Designing a minibinder against NEURL4

The starting design is an 83-residue helical minibinder that rests its third and fourth helices against human Neuralized-like protein 4 (NEURL4). All structures and binding outcomes here are computed predictions, not laboratory measurements.

Target sequence: TLEFLENHGKNILLSNGNRTATRVASYNQGIVVINQPLVPQLLVQVRIDFLNRQWTSSLVLGVITCAPERLNFPASACALKRAAWLLRGRGVFHNGLKICEKFGPNLDTCPEGTILGLRLDSSGGLHLHVNGVDQGVAVPDVPQPCHALVDLYGQCEQVTIVNP

Starting binder: SKEDLAKKLIELYKKALELVEKGASEEEIRKLLEEVVKIAEELGDEYLIDFAKLALEEFERGDLDDLRYYIKYALEYAEELLE

This is the structural model for those sequences.
Amino acid sequence: TLEFLENHGKNILLSNGNRTATRVASYNQGIVVINQPLVPQLLVQVRIDFLNRQWTSSLVLGVITCAPERLNFPASACALKRAAWLLRGRGVFHNGLKICEKFGPNLDTCPEGTILGLRLDSSGGLHLHVNGVDQGVAVPDVPQPCHALVDLYGQCEQVTIVNP
Amino acid sequence: SKEDLAKKLIELYKKALELVEKGASEEEIRKLLEEVVKIAEELGDEYLIDFAKLALEEFERGDLDDLRYYIKYALEYAEELLE
Repeated sequence: TLEFLENHGKNILLSNGNRTATRVASYNQGIVVINQPLVPQLLVQVRIDFLNRQWTSSLVLGVITCAPERLNFPASACALKRAAWLLRGRGVFHNGLKICEKFGPNLDTCPEGTILGLRLDSSGGLHLHVNGVDQGVAVPDVPQPCHALVDLYGQCEQVTIVNP
Repeated sequence: SKEDLAKKLIELYKKALELVEKGASEEEIRKLLEEVVKIAEELGDEYLIDFAKLALEEFERGDLDDLRYYIKYALEYAEELLE
């Protein structure tokens, strides 16, 4: 069963059998990781449950390739360096560099109820799904094993893992 | 204006990179980075604040490679905001 890992950002409270993550303070310290590595037949989906429009930026999605159980999470996903590929706003980022200017929708404008999904294809390509629709390959060859990551950043205060 | 503050922040980051390359004094560099934090907090943008604090932290730790990393990341973000 997919759950958020017990190792998470300091401002996260897990509930609903560790399938719901809530950021209970500030705008950051909200990194959560899915407890199973991505494999080609696994679609990890989260629903945006609650947004606080006080902030202008929103959640970050991505993958990490280092062992998540031992990771000391930084305040925000932007501080993850070589071990992460991140979808932020409209861009895709790795090692502090924007590797794609525009991919998929602008995550900063996704409303409550949006379902966002990540999966690997058979070639190791990372796909983004939005409300069930495959947006194509965001990252062509992600090292494995990797785990899906959500940073409940800025506006995003709650997400829930949902089944496909 | 918020636009003026963002331009000042960019200017200070660029100067900090120059000073690091030239081996300027720690005090001079620290002063610029502290001013960047203040401007970022005044602007109220989450990413500007995070990048500014991370840059100052890496400088205090003596990690100039990570300092350059966060400054460059911050510059790219700030320039996008002005577009």

On binder helix 3, Glu46, Tyr47 and Asp50 gather around target Tyr153 and nearby loops, while Phe51 and Leu54 meet target Cys78 and Ala79. On helix 4, Tyr69, Tyr70 and Tyr73 lie against the target, flanked by salt bridges from Asp66 to target Lys81 and from Glu80 to target Lys98. Each variant makes replacements in the baseline, the best binder so far.

Variant 1. How would binding shift with leucine in place of Tyr73?

Result. It is predicted to strengthen, and this becomes the baseline. The tyrosine lies against target Cys78, Phe93 and Gly96, whereas leucine only grazes Gly96. Binder Glu46 also gains contact with target Gly154, so the smaller side chain may let the binder settle better.

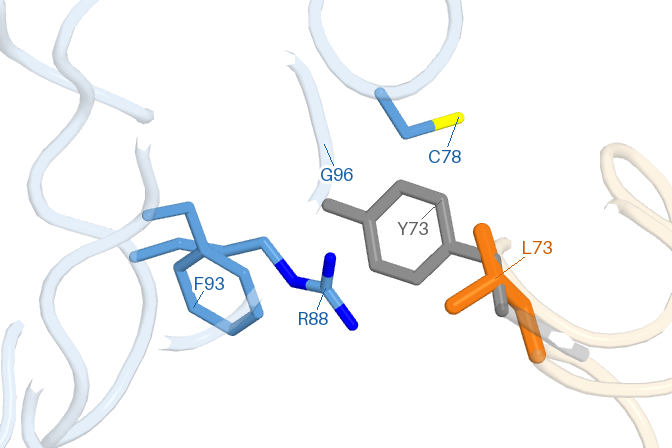
Leucine in place of Tyr73 near target Cys78, Phe93 and Gly96, with the old side chain gray, the new orange and target residues blue. Throughout, dashed lines are the polar contacts of just the one model drawn; some don't hold up in repeat predictions, and the text doesn't count them.

Variant 2. How does tyrosine in place of Phe51 stack up against the baseline?

Result. Roughly level in predicted binding, so the baseline stays. The ring still meets target Cys78, and its hydroxyl hydrogen-bonds to target Arg88. Binder Tyr69 loses its bond to the backbone of target Gly96, perhaps offsetting that gain.

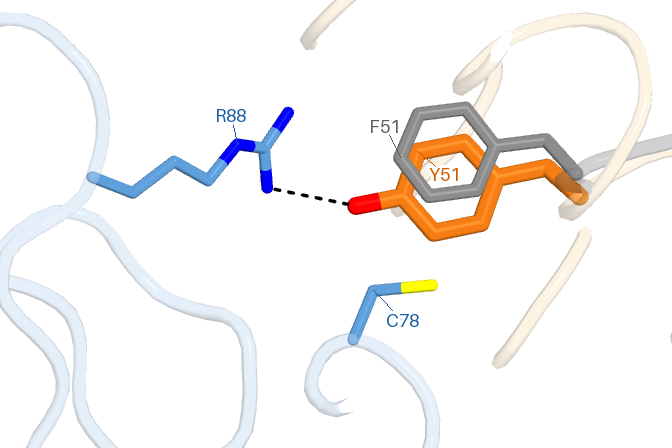
Tyrosine in place of Phe51, with target Cys78 and Arg88.

Variant 3. Is tyrosine in place of Glu46, with glutamine in place of Tyr47, enhancing, neutral or detrimental?

Result. Strongly detrimental to predicted affinity, and the pair is dropped. In the baseline, Glu46 hydrogen-bonds to target Thr56 and Ser57, and Tyr47 nestles among target Ser57, Cys78, Arg88 and Tyr153. The variant cannot be placed reliably. Losing the ring at 47 or adding bulk at 46 could be responsible.

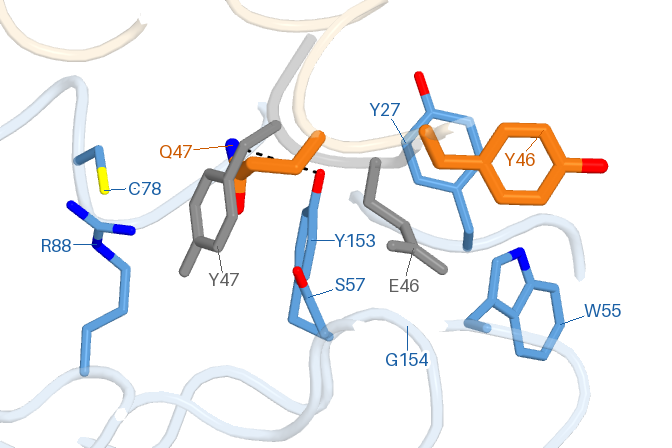
Tyrosine in place of Glu46 and glutamine in place of Tyr47, with target Tyr27, Trp55, Arg88 and Tyr153.

Variant 4. Do asparagine in place of Glu46, serine in place of Asp50 and methionine in place of Leu54 hurt binding?

Result. Yes, predicted binding suffers greatly, and the baseline stays. No dependable pose emerges. Asp50 normally hydrogen-bonds to target Tyr27, Asn28, Ser76 and Tyr153, a network that a short, uncharged serine probably cannot sustain, though the other replacements may contribute.

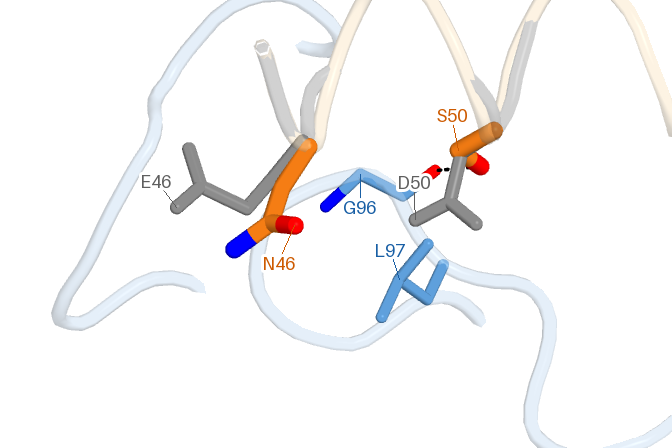
Asparagine in place of Glu46 and serine in place of Asp50, with the old binder overlaid on the new pose beside target Gly96 and Leu97.

Variant 5. Is binding compromised by methionine in place of Glu76 and leucine in place of Glu80?

Result. Yes, severely in the prediction, and neither is kept. Met76 finds target Phe93, but Leu80 cannot form the salt bridge to target Lys98, and binder helix 3 loses hydrogen bonds to target Ser57 and Ser76. The missing charge pair is a plausible cause, though it is not tested alone.

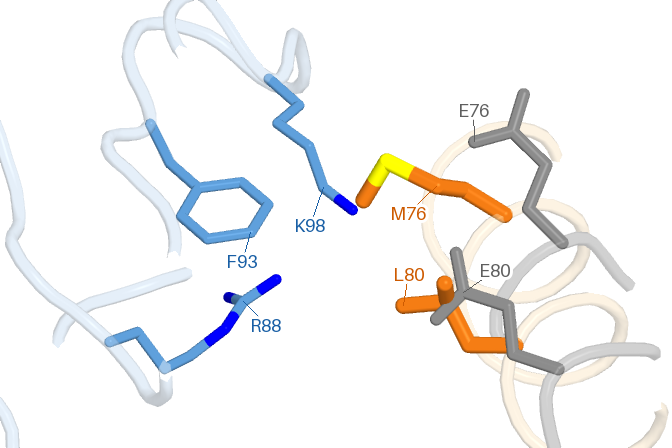
Methionine in place of Glu76 and leucine in place of Glu80, with target Arg88, Phe93 and Lys98.

Variant 6. How would binding shift with leucine in place of Glu46, tyrosine in place of Phe51, isoleucine in place of Leu54 and glutamine in place of Glu76?

Result. It is expected to strengthen, and all four enter the baseline. Leu46 gives up glutamate's side-chain hydrogen bonds but stays against target Tyr27, Trp55 and Tyr153, aromatic neighbors that should suit a hydrophobic residue. Tyr51 bonds to target Arg88, while Ile54 and Gln76 only brush target Ala79 and Leu97, respectively. No single replacement can claim the gain.

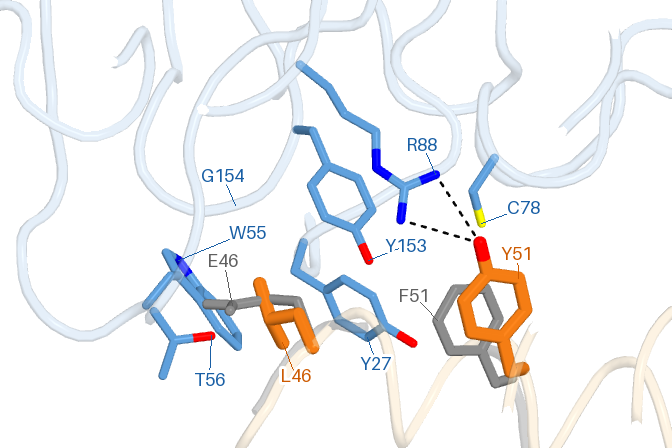
Leucine in place of Glu46 and tyrosine in place of Phe51, with target Tyr27, Trp55, Arg88 and Tyr153.

Variant 7. How does leucine in place of Ile54, with glutamine in place of Lys72, compare with the baseline?

Result. About even in modelled binding, so neither is adopted. Leu54 restores fuller contact with target Ala79, without evident benefit here. Neither residue at binder position 72 steadily touches the target.

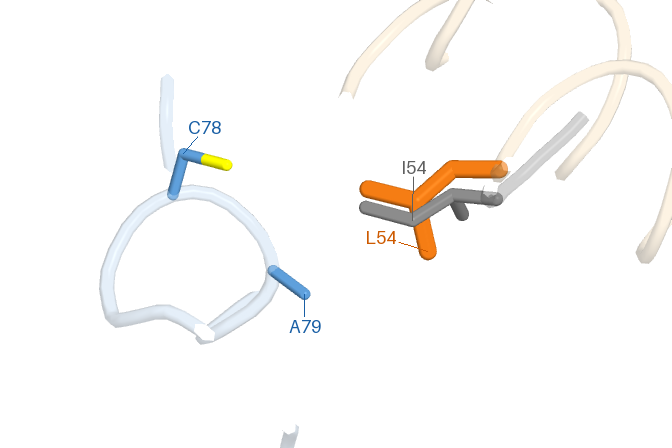
Leucine in place of Ile54, with target Cys78 and Ala79.

Variant 8. Is leucine in place of Ile54, with lysine in place of Glu79, enhancing, neutral or detrimental?

Result. Enhancing for predicted affinity, and the pair joins the baseline. Leu54 again sits against target Ala79, while binder Lys79, like the glutamate, has no lasting partner on the target. The contacts do not explain why this pair fares better than the previous one.

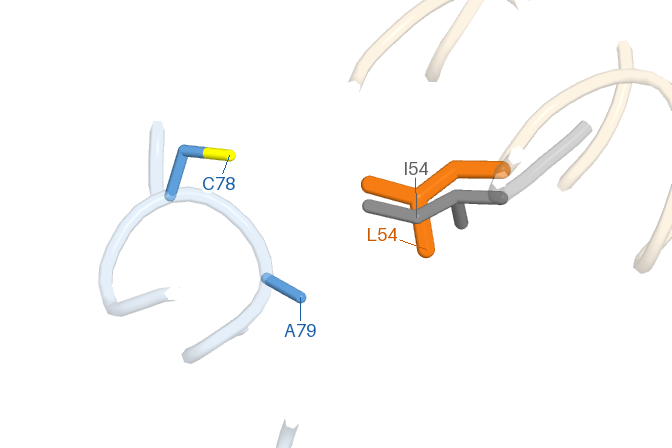
Leucine in place of Ile54, beside target Cys78 and Ala79.

Variant 9. Do phenylalanine in place of Leu54, tryptophan in place of Asp66 and aspartate in place of Tyr69 hurt binding?

Result. Yes, computed binding weakens, and the set is discarded. Phe54 still meets target Ala79, but Trp66 trades the salt bridge with target Lys81 for simple packing. Asp69 loses the tyrosine's hold on target Lys81, Asn95 and Leu97. Either loss could matter.

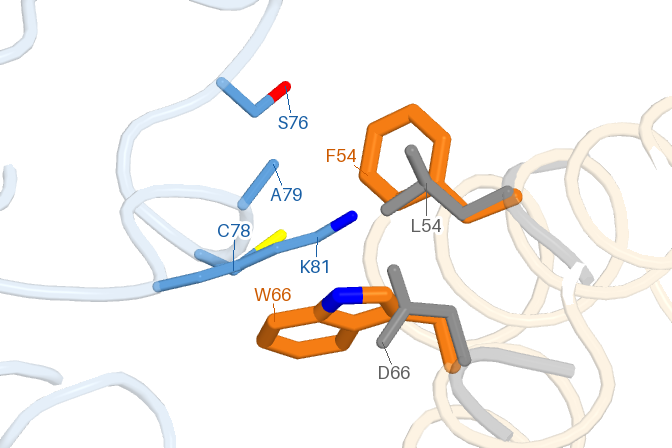
Phenylalanine in place of Leu54 and tryptophan in place of Asp66, with target Ala79 and Lys81.

Variant 10. Is binding compromised by leucine in place of Val20, methionine in place of Gln76 and glutamate in place of Lys79?

Result. No, predicted binding is intact but no better, so the baseline stays. None of these positions holds a steady target contact before or after, and binder Lys79 appears dispensable in this combination.

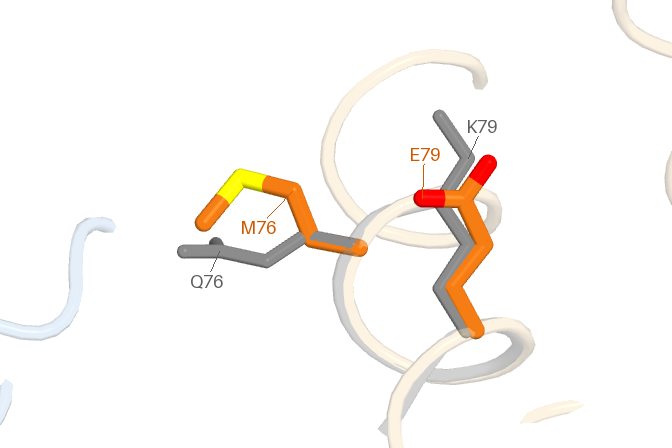
Methionine in place of Gln76 and glutamate in place of Lys79, with no target residue close enough to draw.

Variant 11. How would binding shift with serine in place of Gly44 and methionine in place of Tyr47?

Result. It is predicted to weaken sharply, and both are dropped. Met47 keeps contact with target Cys78, Arg88 and Tyr153 but loses Ser57. Target Thr56 loses both its light touch from binder residue 44 and its hydrogen bond with the binder's Leu46 backbone. A flexible methionine may substitute poorly for a flat ring, or serine may distort a loop that needs glycine.

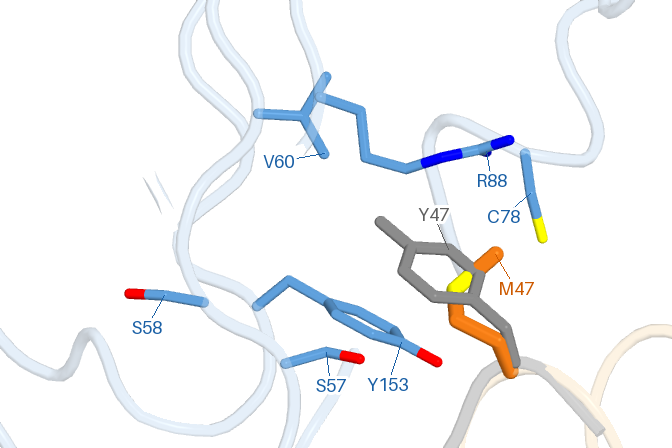
Methionine in place of Tyr47, with target Ser57, Cys78, Arg88 and Tyr153.

Variant 12. How do glutamine in place of Lys72, methionine in place of Gln76 and glutamate in place of Lys79 stack up against the baseline?

Result. Roughly level in the prediction, and none is kept. These positions make no stable target contact either way. With Met76 tolerated again, the loss in variant 5 more likely comes from replacing binder Glu80.

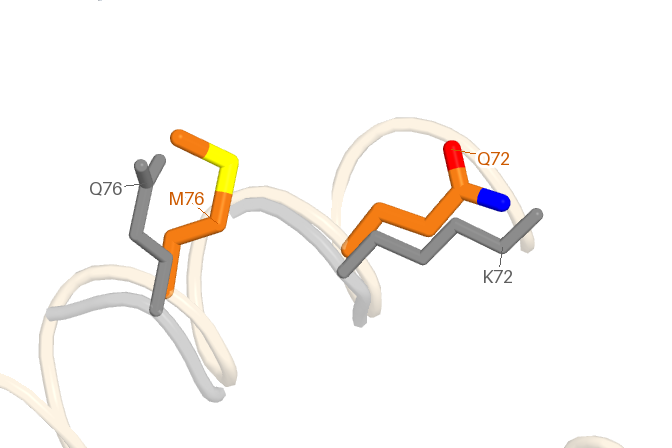
Glutamine in place of Lys72 and methionine in place of Gln76, with no target residue in drawing range.

Variant 13. Taken together, are lysine in place of Glu41, glutamine in place of Glu42, serine in place of Leu43 and leucine in place of Gln76 enhancing, neutral or detrimental?

Result. Slightly enhancing for computed affinity, and this becomes the baseline. The three helix 2 positions do not engage the target, and Leu76 just grazes target Leu97. Contacts from binder Asp50 to target Cys78 and binder Tyr70 to target Lys81 lapse, leaving the small gain without a clear explanation.

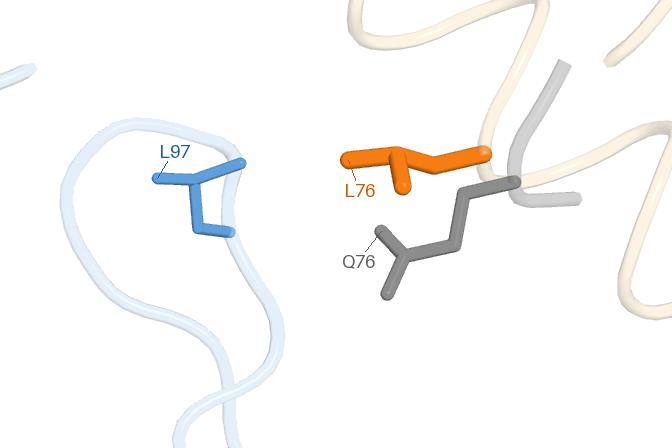
Leucine in place of Gln76, with target Leu97.

Variant 14. Does leucine in place of Asp50 hurt binding?

Result. Yes, predicted binding falls steeply, so Asp50 stays. The aspartate hydrogen-bonds to target Tyr27, Ser76 and Tyr153, and without it the binder has no trustworthy pose. Leucine is similarly branched but its side chain cannot accept hydrogen bonds, so this lone replacement suggests that the polar network anchors the interface.

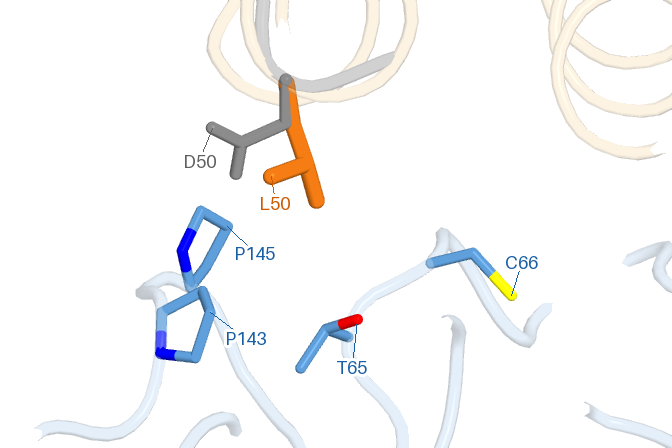
Leucine in place of Asp50, with the old binder overlaid on the new pose beside target Thr65, Cys66, Pro143 and Pro145.

Variant 15. Is binding compromised by glutamate in place of Lys41 and lysine in place of Gln42?

Result. No, modelled binding is essentially unchanged, and the baseline stays. Neither position has a steady target partner, which probably explains why charge matters little here.

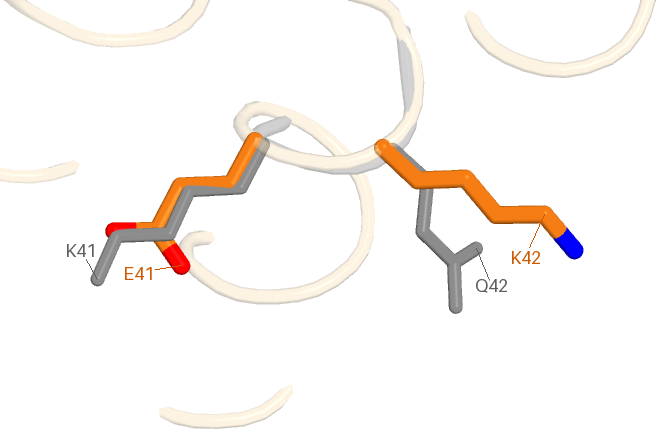
Glutamate in place of Lys41 and lysine in place of Gln42, with no target residue near enough to show.

Variant 16. How would binding shift with glutamate in place of Tyr47 and arginine in place of Glu80?

Result. It is expected to weaken greatly, and the pair is discarded. The binder's placement becomes uncertain. Glu47 removes the ring that lies against target Cys78, Arg88 and Tyr153, while Arg80 puts a positive charge where target Lys98 had a negative partner. Either or both could cause the loss.

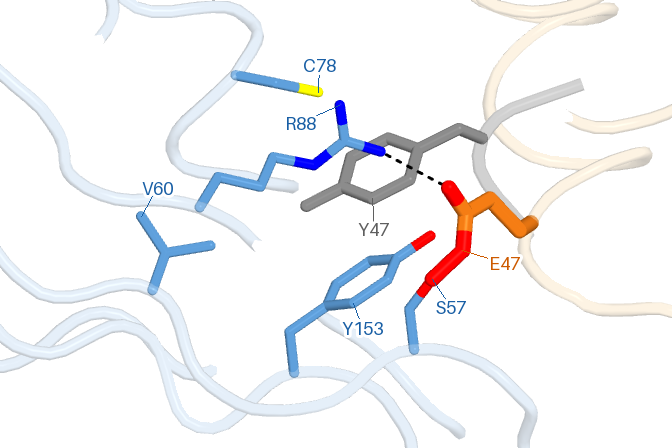
Glutamate in place of Tyr47, with target Ser57, Cys78, Arg88 and Tyr153.

Variant 17. How does isoleucine in place of Val36, with lysine in place of Gln42, compare with the baseline?

Result. About level in predicted binding, so neither is adopted. Both positions remain off the interface. Binder Tyr47 gains a hydrogen bond to target Arg88, with no apparent benefit.

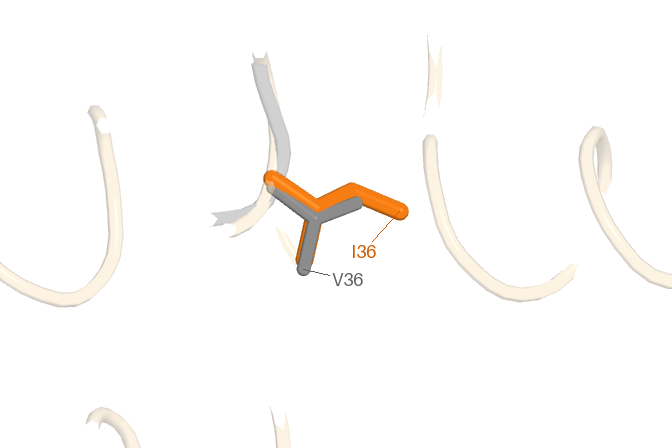
Isoleucine in place of Val36, with no target residue close enough to draw.

The best design overall is variant 13, with a confidently modelled interface and far better predicted binding than the start. Its new residues are Lys41, Gln42, Ser43, Leu46, Tyr51, Leu73, Leu76 and Lys79.

Final binder: SKEDLAKKLIELYKKALELVEKGASEEEIRKLLEEVVKIAKQSGDLYLIDYAKLALEEFERGDLDDLRYYIKLALLYAKELLE

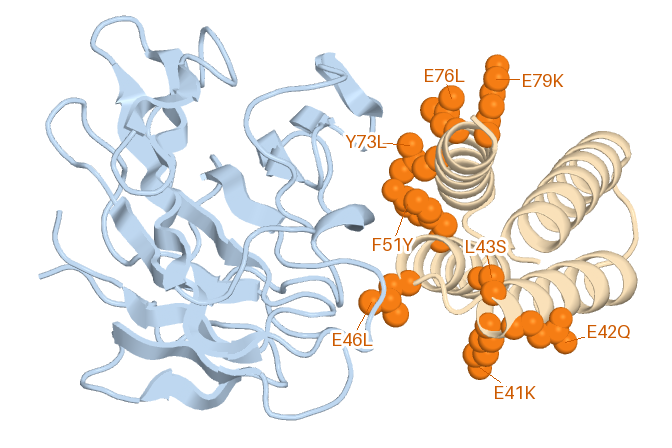
The final complex, with the target pale blue, the binder pale orange and side chains that differ from the start as orange spheres.

On binder helix 3, the predictions most clearly favor aspartate at 50, hydrogen-bonding to target Tyr27, Ser76 and Tyr153. They also favor tyrosine at 47, although its replacements are only tested in combination. Leucine at 46 suits the target's Tyr27, Trp55 and Tyr153, position 51 accepts tyrosine or phenylalanine against target Cys78, and leucine at 54 covers target Ala79.

On binder helix 4, they favor leucine over tyrosine at 73 and, less directly, tyrosine at 69 and acidic residues at 66 and 80 facing target Lys81 and Lys98. Binder positions 41, 42, 72, 76 and 79 appear tolerant. The predictions argue against a hydrophobic residue at 50, against disturbing Tyr47 and the loop before it, and against giving up the charges paired with the target's lysines.